Biochemist: The target is the UbiC transcription regulator-associated domain-containing protein from Candidatus Rokubacteria bacterium: MNRQYYALTSQNPQLLGWRIVGLGVTAAEAERVAIATLPPLRADDLFAQTDHRNLRIVSRTEARRRYGITDHVVTSYYETDADRFLGDHQEA

The starting antibody Fv, numbered sequentially along each chain, is: VH: QVQLQQSAAELARPGASVKMSCKASGYTFTNFAMHWIKQRPGQGLEWIGYILPLYNDAEYNQKFRDKTTLTADKSSSTAYMQLSSLTSEDSAVYYCARQYNPDIAFAYWGQGTLVTVSA VL: QAVVTQESALTTSPGETVTLTCRSSTGAVTTSDYPNWVQEKPDHLFTGLIGGTSLRVPGVPARFSGSLIGDKAALTITGAQTEDEAIYFCALDTADYSVFGGGTKLTVL

This is the structural model for those sequences.
Amino acid sequence: MNRQYYALTSQNPQLLGWRIVGLGVTAAEAERVAIATLPPLRADDLFAQTDHRNLRIVSRTEARRRYGITDHVVTSYYETDADRFLGDHQEA
Amino acid sequence: QVQLQQSAAELARPGASVKMSCKASGYTFTNFAMHWIKQRPGQGLEWIGYILPLYNDAEYNQKFRDKTTLTADKSSSTAYMQLSSLTSEDSAVYYCARQYNPDIAFAYWGQGTLVTVSA
Amino acid sequence: QAVVTQESALTTSPGETVTLTCRSSTGAVTTSDYPNWVQEKPDHLFTGLIGGTSLRVPGVPARFSGSLIGDKAALTITGAQTEDEAIYFCALDTADYSVFGGGTKLTVL
Repeated sequence: MNRQYYALTSQNPQLLGWRIVGLGVTAAEAERVAIATLPPLRADDLFAQTDHRNLRIVSRTEARRRYGITDHVVTSYYETDADRFLGDHQEA
Repeated sequence: QVQLQQSAAELARPGASVKMSCKASGYTFTNFAMHWIKQRPGQGLEWIGYILPLYNDAEYNQKFRDKTTLTADKSSSTAYMQLSSLTSEDSAVYYCARQYNPDIAFAYWGQGTLVTVSA
Repeated sequence: QAVVTQESALTTSPGETVTLTCRSSTGAVTTSDYPNWVQEKPDHLFTGLIGGTSLRVPGVPARFSGSLIGDKAALTITGAQTEDEAIYFCALDTADYSVFGGGTKLTVL
């Protein structure tokens, strides 16, 4: 069974959730795609620094289990679904 | 306030099926995974599986794959677990537990549903 | 699948610091196992405390902290209180499955 890998990042996971920035048949490929997609890491670019620092490479199984990313979701889960997995907002 | 209200205790015969519910309130039901856990008398906990309610995507511990069916009804914010072909080994308390975020899988728990299987 | 092992019981006193541990049969526990800690009080009152090794569920008192110590996940209660008397379960939430330990009965005298 072929497993895909997802590269995920966020500017603020608590507020914005996670977004897909890479895919691959291997973790290395997903990471290469993500690095090519993200702005270059530069000392004066705090947004790029945050995206690179928060970068996570996860298997398809982890993406499903922890991030709710499935084949149904890949086309609909970007920043506009920020409420998904907003675990730190006030729920009390 | 997050609340998970589980259905009442079940008394069943061997070979029967039971379906229990976990009604969620205080949050957006479709945004979080719902896990199910079995507790047999004494202390053990066993992870059964989880459901992603948005599209009814469920995954199972292999041990429970032929025993359990997980579903969710978005319109009522209710997750369901059905146990089939009951045996005495299925006598336990069953819990639903909500994920909080990718790192925290078991944050908020229902009060449990006791299932008793006796001849 | 891993077998997760915890101390069967520990006793402490109010104000003391106590550490509960969580060991995996398959090797060292790492952050990739996403250790979770759950408290059970009578009757079947379960509360999530920690996940992802060290992240507290909102509302959990700061005296509860999680970490990795050597090859094990650890839950430390700094300044234990009488209401902390409970059973504490560790769960490893891996990519393929979740598995619970047998639980540690903490007595606070």

Structural biologist: Every structure and outcome here is computed by a prediction model, with nothing measured in a lab.

Biochemist: Does heavy-chain Y55L with light-chain T94E and A95E improve binding, or is it a liability?

Structural biologist: It's predicted to be a large liability. In the baseline, heavy-chain Y55 in CDR-H2 rests against target H72 and V73. In CDR-L3, light-chain T94 makes backbone hydrogen bonds with target R65 and R66, and A95 touches target E62. The variant has no reliable pose, so I can't tell which substitution is responsible.

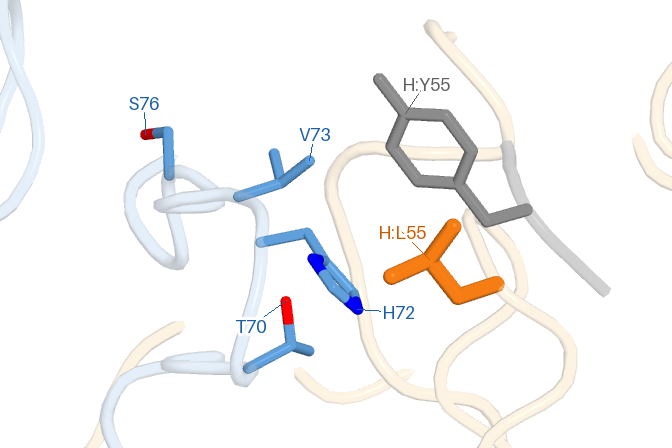
Heavy-chain Y55L near target H72 and V73, with the old side chain gray, the new one orange and target residues blue. Throughout, dashed lines are the polar contacts of just the one model drawn; a bond that most other predictions lack is treated as absent in the text.

Biochemist: Should I expect heavy-chain F32T, D57G and R98K to leave binding intact, or change it?

Structural biologist: Expect a change, much for the worse. Heavy-chain D57 forms a salt bridge with target R64, which glycine cannot do. Heavy-chain F32 and R98 have no consistent target contact, though they may support the loops. The model can't place this variant with confidence, and any of the three could matter.

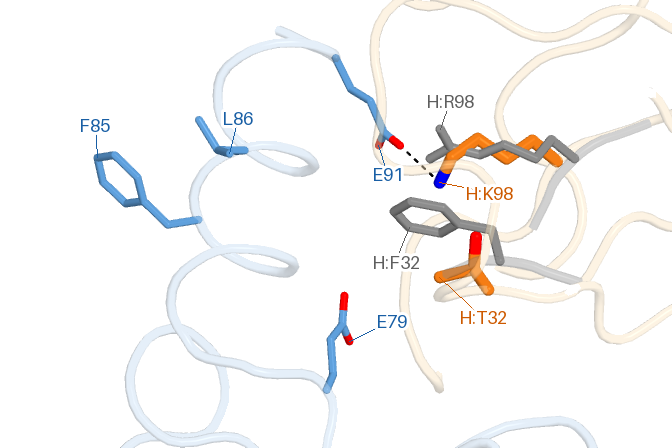
Heavy-chain F32T and R98K with target E79, F85, L86 and E91.

Biochemist: Would heavy-chain Y100I and D103F help or hurt the interaction?

Structural biologist: Hurt, and badly, in the prediction. Both sit in CDR-H3, where Y100 grazes target D88 and E91, and D103 pairs with target R56. The substitutions trade a ring and a charge for hydrophobic groups beside charged residues. That may be a poor match, but there is no trustworthy pose to check.

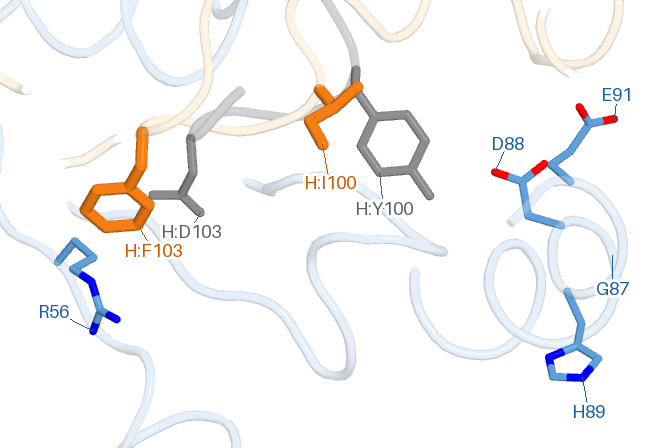
Heavy-chain Y100I and D103F with target R56, D88 and E91.

Biochemist: Would a variant with heavy-chain Y100H and light-chain D93N outcompete the baseline?

Structural biologist: No, it's predicted to lose by a wide margin. Light-chain D93 in CDR-L3 forms salt bridges with target R65 and R66. Asparagine keeps the backbone hydrogen bond to R66 but loses both bridges, and the pose shifts. Heavy-chain H100, like the tyrosine, only brushes the target around D88. I suspect the missing charge, though this step doesn't isolate it.

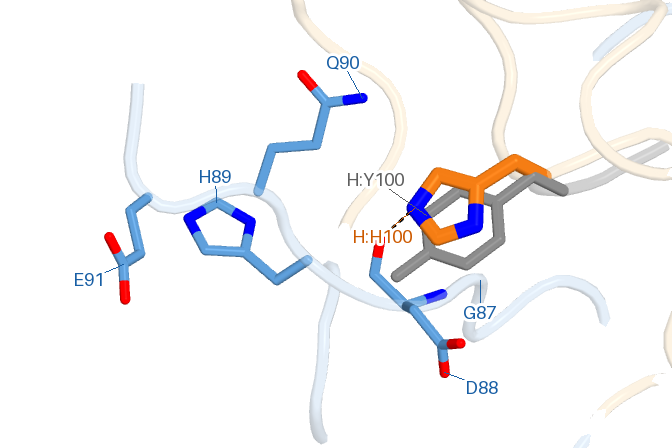
Heavy-chain Y100H with target residues G87 to E91.

Biochemist: Do heavy-chain R98K and D103Y with light-chain A95N disrupt association?

Structural biologist: Yes, predicted association is severely disrupted. Tyrosine can't reproduce the salt bridge from heavy-chain D103 to target R56, and asparagine adds polar bulk where light-chain A95 meets target E62. Heavy-chain R98 has no stable contact to lose. With no convincing pose, the cause stays open.

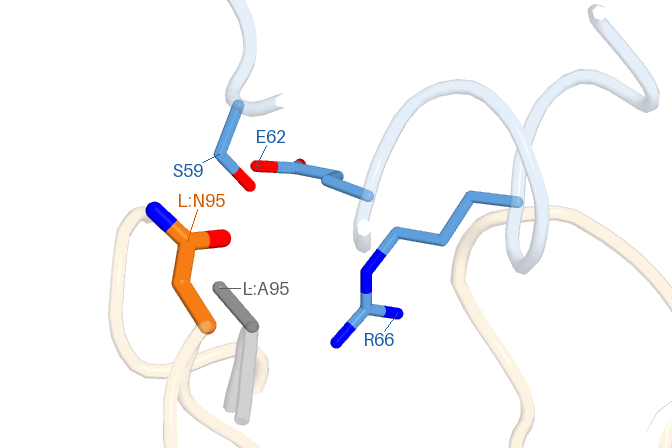
Light-chain A95N with target S59, E62 and R66.

Biochemist: Do light-chain Y34L, D96E and Y97L improve binding, or are they a liability?

Structural biologist: They're a predicted liability. Leucine at light-chain 34, in CDR-L1, still lies against target R66. But light-chain D96 and Y97 each make a backbone hydrogen bond with target R65, and their replacements hardly reach it. The pose moves, and light-chain D93 loses its salt bridge to target R66. Together, the substitutions seem to loosen CDR-L3's hold on the arginines.

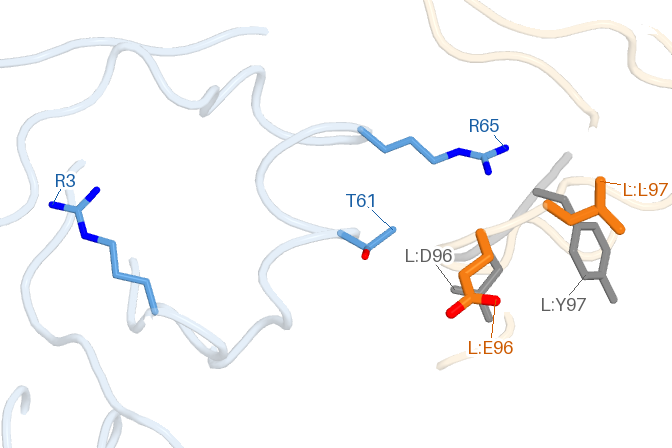
Light-chain D96E and Y97L with target R3, T61 and R65.

Biochemist: Should I expect heavy-chain T30F and light-chain L55I to leave binding intact, or change it?

Structural biologist: Change it, for the better, by the prediction, so both enter the baseline. Heavy-chain T30 in CDR-H1 has no lasting contact, whereas the larger phenylalanine reaches target S76 and Y77. Light-chain 55 in CDR-L2 makes no steady contact either way. In the shifted pose, heavy-chain N31 hydrogen-bonds to the backbone of target G68 and heavy-chain L54 meets target V73, while heavy-chain D103 loses its bridge to target R56. The new ring is the likelier contributor, but it isn't tested alone.

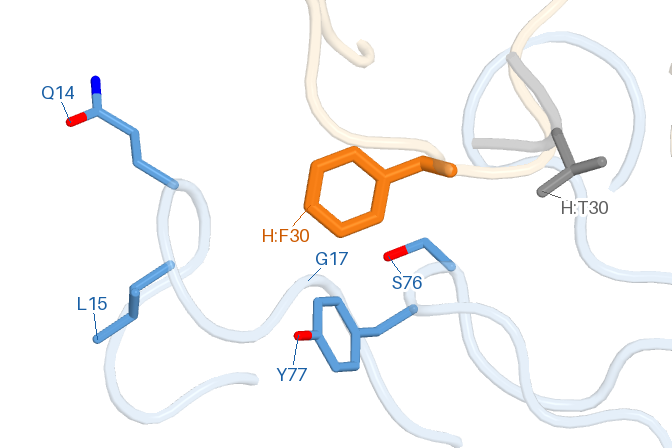
Heavy-chain T30F with target Q14, S76 and Y77, the old binder overlaid on the new pose.

Biochemist: Would heavy-chain N101Y and P102G with light-chain P35A help or hurt?

Structural biologist: The model says they hurt greatly. Heavy-chain P102 nestles against target R66 and Y67, N101 skims target R66, and light-chain P35 has no regular contact. Removing two prolines may loosen the loops, and glycine offers no side chain to pack. That is only inference, since the variant finds no dependable pose.

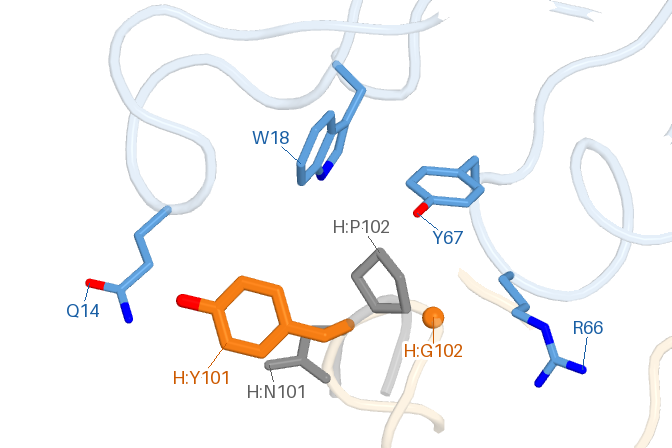
Heavy-chain P102G and N101Y with target W18, R66 and Y67, the variant overlaid on the earlier pose.

Biochemist: Would the heavy-chain F32H variant outcompete the baseline?

Structural biologist: No, it's expected to fall far behind. Neither side chain holds a target contact at this CDR-H1 position, yet the pose shifts. Heavy-chain F30 leaves target Y77, and heavy-chain N31 and L54 lose target G68 and V73, although light-chain Y97 gains a backbone hydrogen bond with target R65. The effect looks indirect, perhaps through loop shape in this particular baseline.

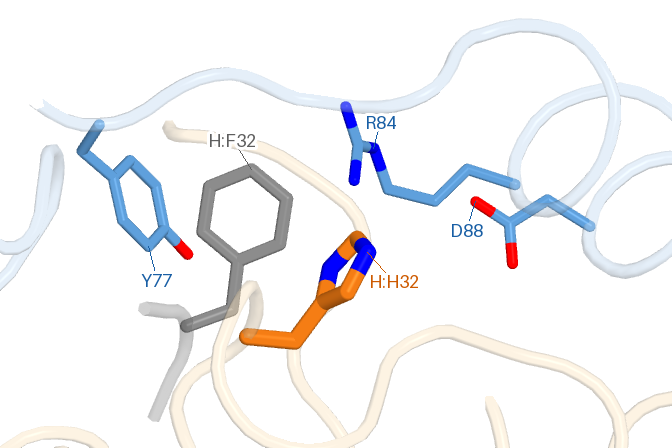
Heavy-chain F32H with target Y77, R84 and D88, the old binder overlaid on the new pose.

Biochemist: Do heavy-chain F32H and L52Y with light-chain A95D disrupt association?

Structural biologist: No, predicted association is promoted, and all three join the baseline. Heavy-chain L52 in CDR-H2 only leans on target R64 and G68, but tyrosine hydrogen-bonds to the backbone of target R65, R66 and G68. Light-chain D95 trades alanine's contacts with target E62 and R65 for packing on target T61 and a salt bridge to R66.

The pose shifts, bringing heavy-chain H32 against target Q14 and letting heavy-chain D57 hydrogen-bond to target T70 and H72, while some packing on target V73 and Y77 goes. So a substitution that does badly alone can belong to a better combination, though I can't apportion the credit.

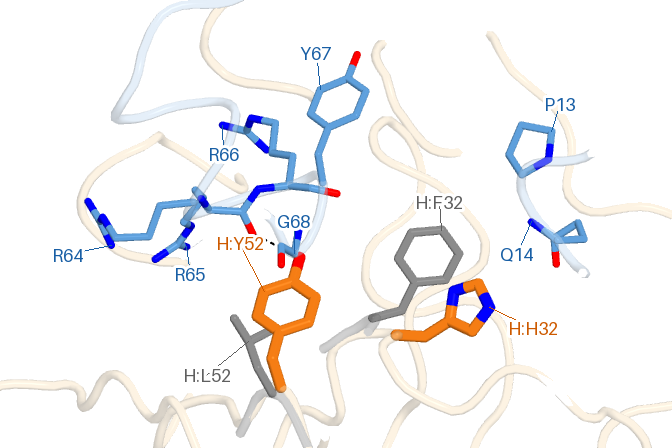
Heavy-chain L52Y and F32H with target Q14 and R64 to G68, the old binder overlaid on the new pose.

Biochemist: Do light-chain Y34S, D93Q and S98Y improve binding, or are they a liability?

Structural biologist: They're a major predicted liability. Light-chain Y34 hydrogen-bonds to target E62 and covers R66, light-chain D93 bridges target R65 and R66, and light-chain S98 hydrogen-bonds to target R65. This step removes a ring and a charge and may crowd the arginines, and no credible pose emerges. Both variants that neutralize light-chain 93 fare badly, though each has other substitutions.

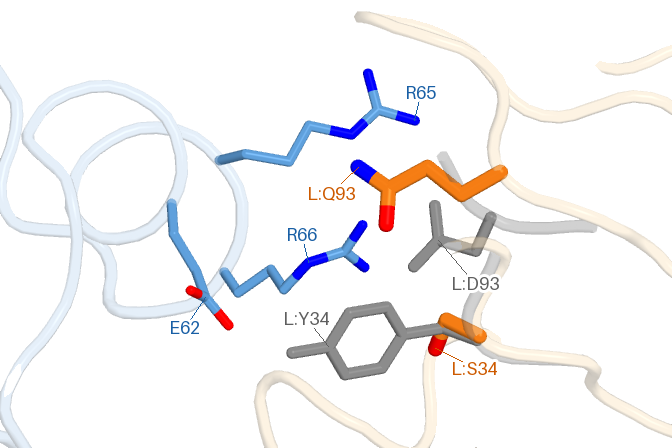
Light-chain D93Q and Y34S with target E62, R65 and R66, the variant overlaid on the earlier pose.

Biochemist: Should I expect heavy-chain F29T to leave binding intact, or change it?

Structural biologist: Expect it to change for the worse. Neither residue keeps a target contact, but phenylalanine here commonly anchors CDR-H1 in the antibody core, so threonine may let the loop move. The pose does shift. Despite some new packing, heavy-chain H32 leaves target Q14, and heavy-chain Y52 and D57 lose hydrogen bonds to target G68 and T70, respectively.

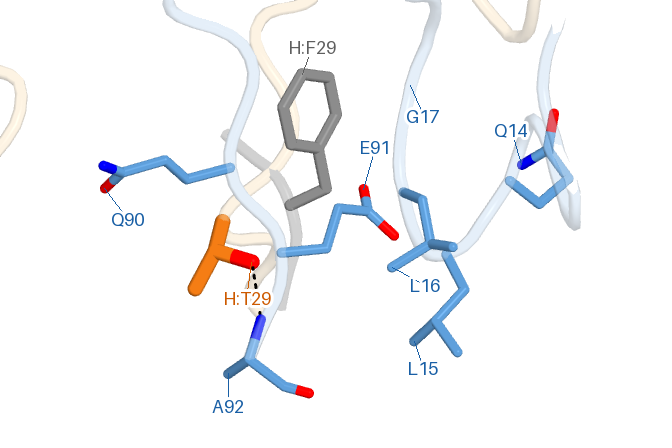
Heavy-chain F29T with target Q14, L15, L16 and G17.

Biochemist: Would light-chain D96E help or hurt?

Structural biologist: Neither, really, in the prediction, and the baseline keeps aspartate. By now this residue only grazes target R65, as does glutamate, so a longer acid apparently matters little. Heavy-chain H32 loses its contact with target Q14, and heavy-chain Y52 its bond to target G68, without evident cost. That cautions against overreading any single contact.

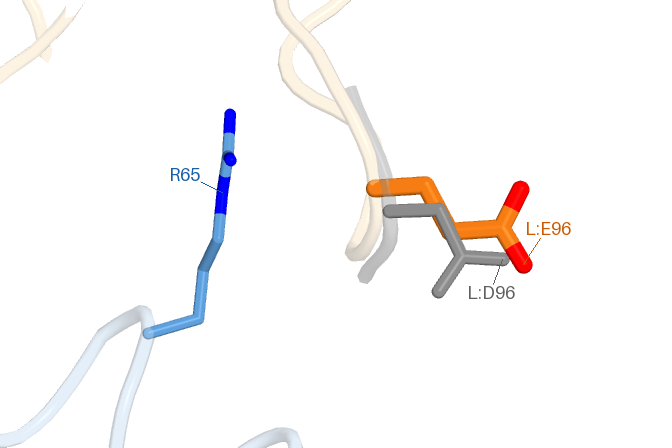
Light-chain D96E with target R65.

Biochemist: Would the heavy-chain D57Y variant outcompete the baseline?

Structural biologist: No, it would plausibly lose, going by the model. The aspartate hydrogen-bonds to target T70 and H72. Tyrosine still touches T70 and gains a hydrogen bond to target R64, but gives up both original bonds. A short carboxylate appears to suit these polar partners better than a bulky ring.

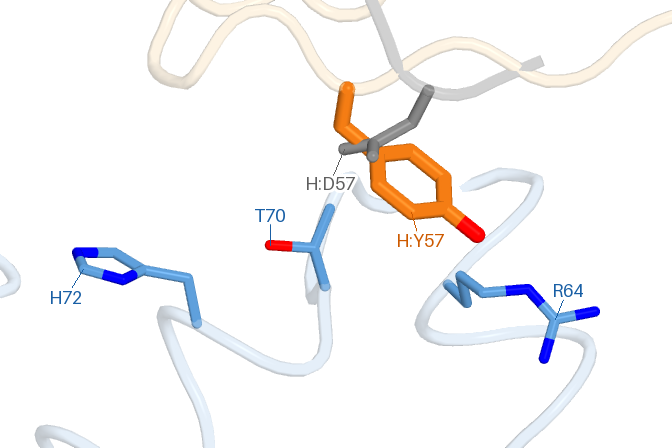
Heavy-chain D57Y with target R64, T70 and H72.

Biochemist: Do heavy-chain Y52F, D57T and N101H disrupt association?

Structural biologist: Yes, modelled association is strongly disrupted. Heavy-chain F52 still lies along target R65 to G68, but without the hydroxyl it loses tyrosine's hydrogen bonds to that backbone. Heavy-chain T57 no longer holds target T70 or H72, and heavy-chain 101 merely trades a glancing contact with target Q14 for one with R56. The lost CDR-H2 hydrogen bonds are the likely cause, though their shares are unknown.

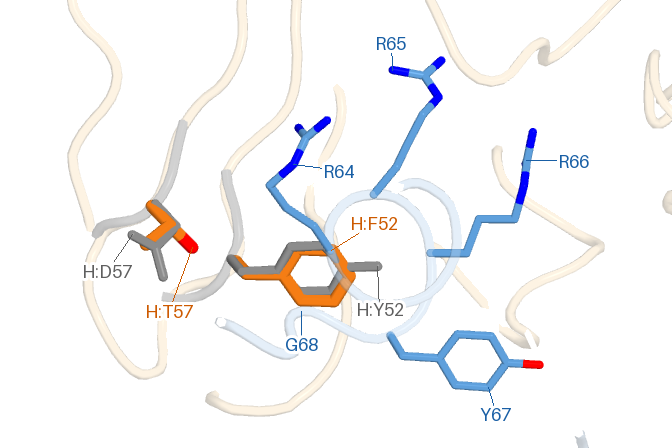
Heavy-chain Y52F and D57T with target R64 to G68, the old binder overlaid on the new pose.

Biochemist: Does heavy-chain N31P improve binding, or is it a liability?

Structural biologist: It improves predicted binding and is carried forward. The asparagine has no persistent contact in this baseline, while proline settles against target L16 and G17. Its nonpolar ring suits that patch and may also stiffen CDR-H1. The gain comes despite heavy-chain E59 losing its salt bridge to target R64.

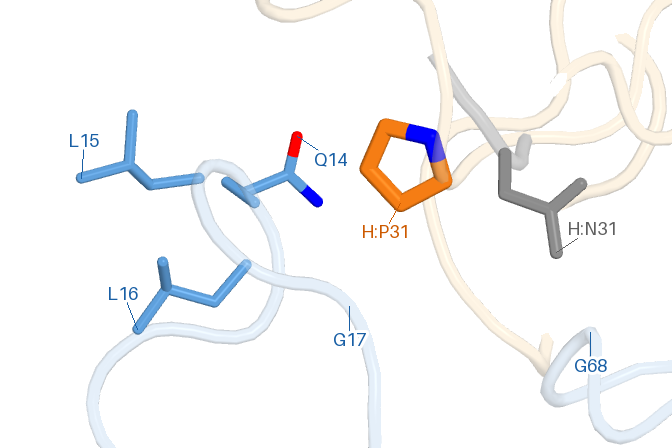
Heavy-chain N31P with target Q14, L15, L16 and G17.

Biochemist: Which design is best overall?

Structural biologist: That one, carrying heavy-chain T30F, N31P, F32H and L52Y with light-chain L55I and A95D. It is predicted to bind far better than the start, with a confidently modelled interface: VH: QVQLQQSAAELARPGASVKMSCKASGYTFFPHAMHWIKQRPGQGLEWIGYIYPLYNDAEYNQKFRDKTTLTADKSSSTAYMQLSSLTSEDSAVYYCARQYNPDIAFAYWGQGTLVTVSA VL: QAVVTQESALTTSPGETVTLTCRSSTGAVTTSDYPNWVQEKPDHLFTGLIGGTSIRVPGVPARFSGSLIGDKAALTITGAQTEDEAIYFCALDTDDYSVFGGGTKLTVL

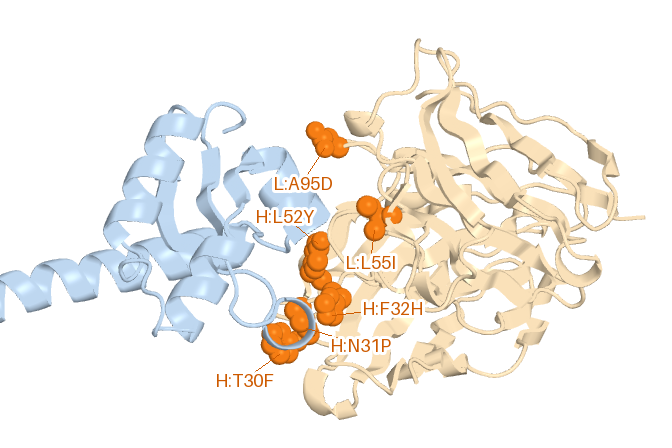
The whole final complex, with the target pale blue, the binder pale orange and side chains that differ from the start as orange spheres.

Biochemist: What does this target want from a binder?

Structural biologist: The predictions favor an interface centered on target R65 and R66, with acids at light-chain 93 and 95, tyrosine at light-chain 34, a small hydroxyl at light-chain 98, and the CDR-L3 backbone placed for hydrogen bonding. They favor tyrosine at heavy-chain 52 for the target's backbone at R65, R66 and G68, aspartate at heavy-chain 57 for target T70 and H72, and proline at heavy-chain 102 against target W18, R66 and Y67.

A second patch, target Q14 to G17, takes nonpolar rings at heavy-chain 30 and 31, with heavy-chain H32, R98 and Y100 hydrogen-bonding to Q14. Many of these preferences rest on combined substitutions, and only proline at heavy-chain 31 shows a gain by itself.

The predictions argue against neutralizing light-chain D93, stripping the hydrogen-bonding groups from heavy-chain 52 and 57, shrinking heavy-chain F29, or introducing heavy-chain F32H without its accompanying substitutions.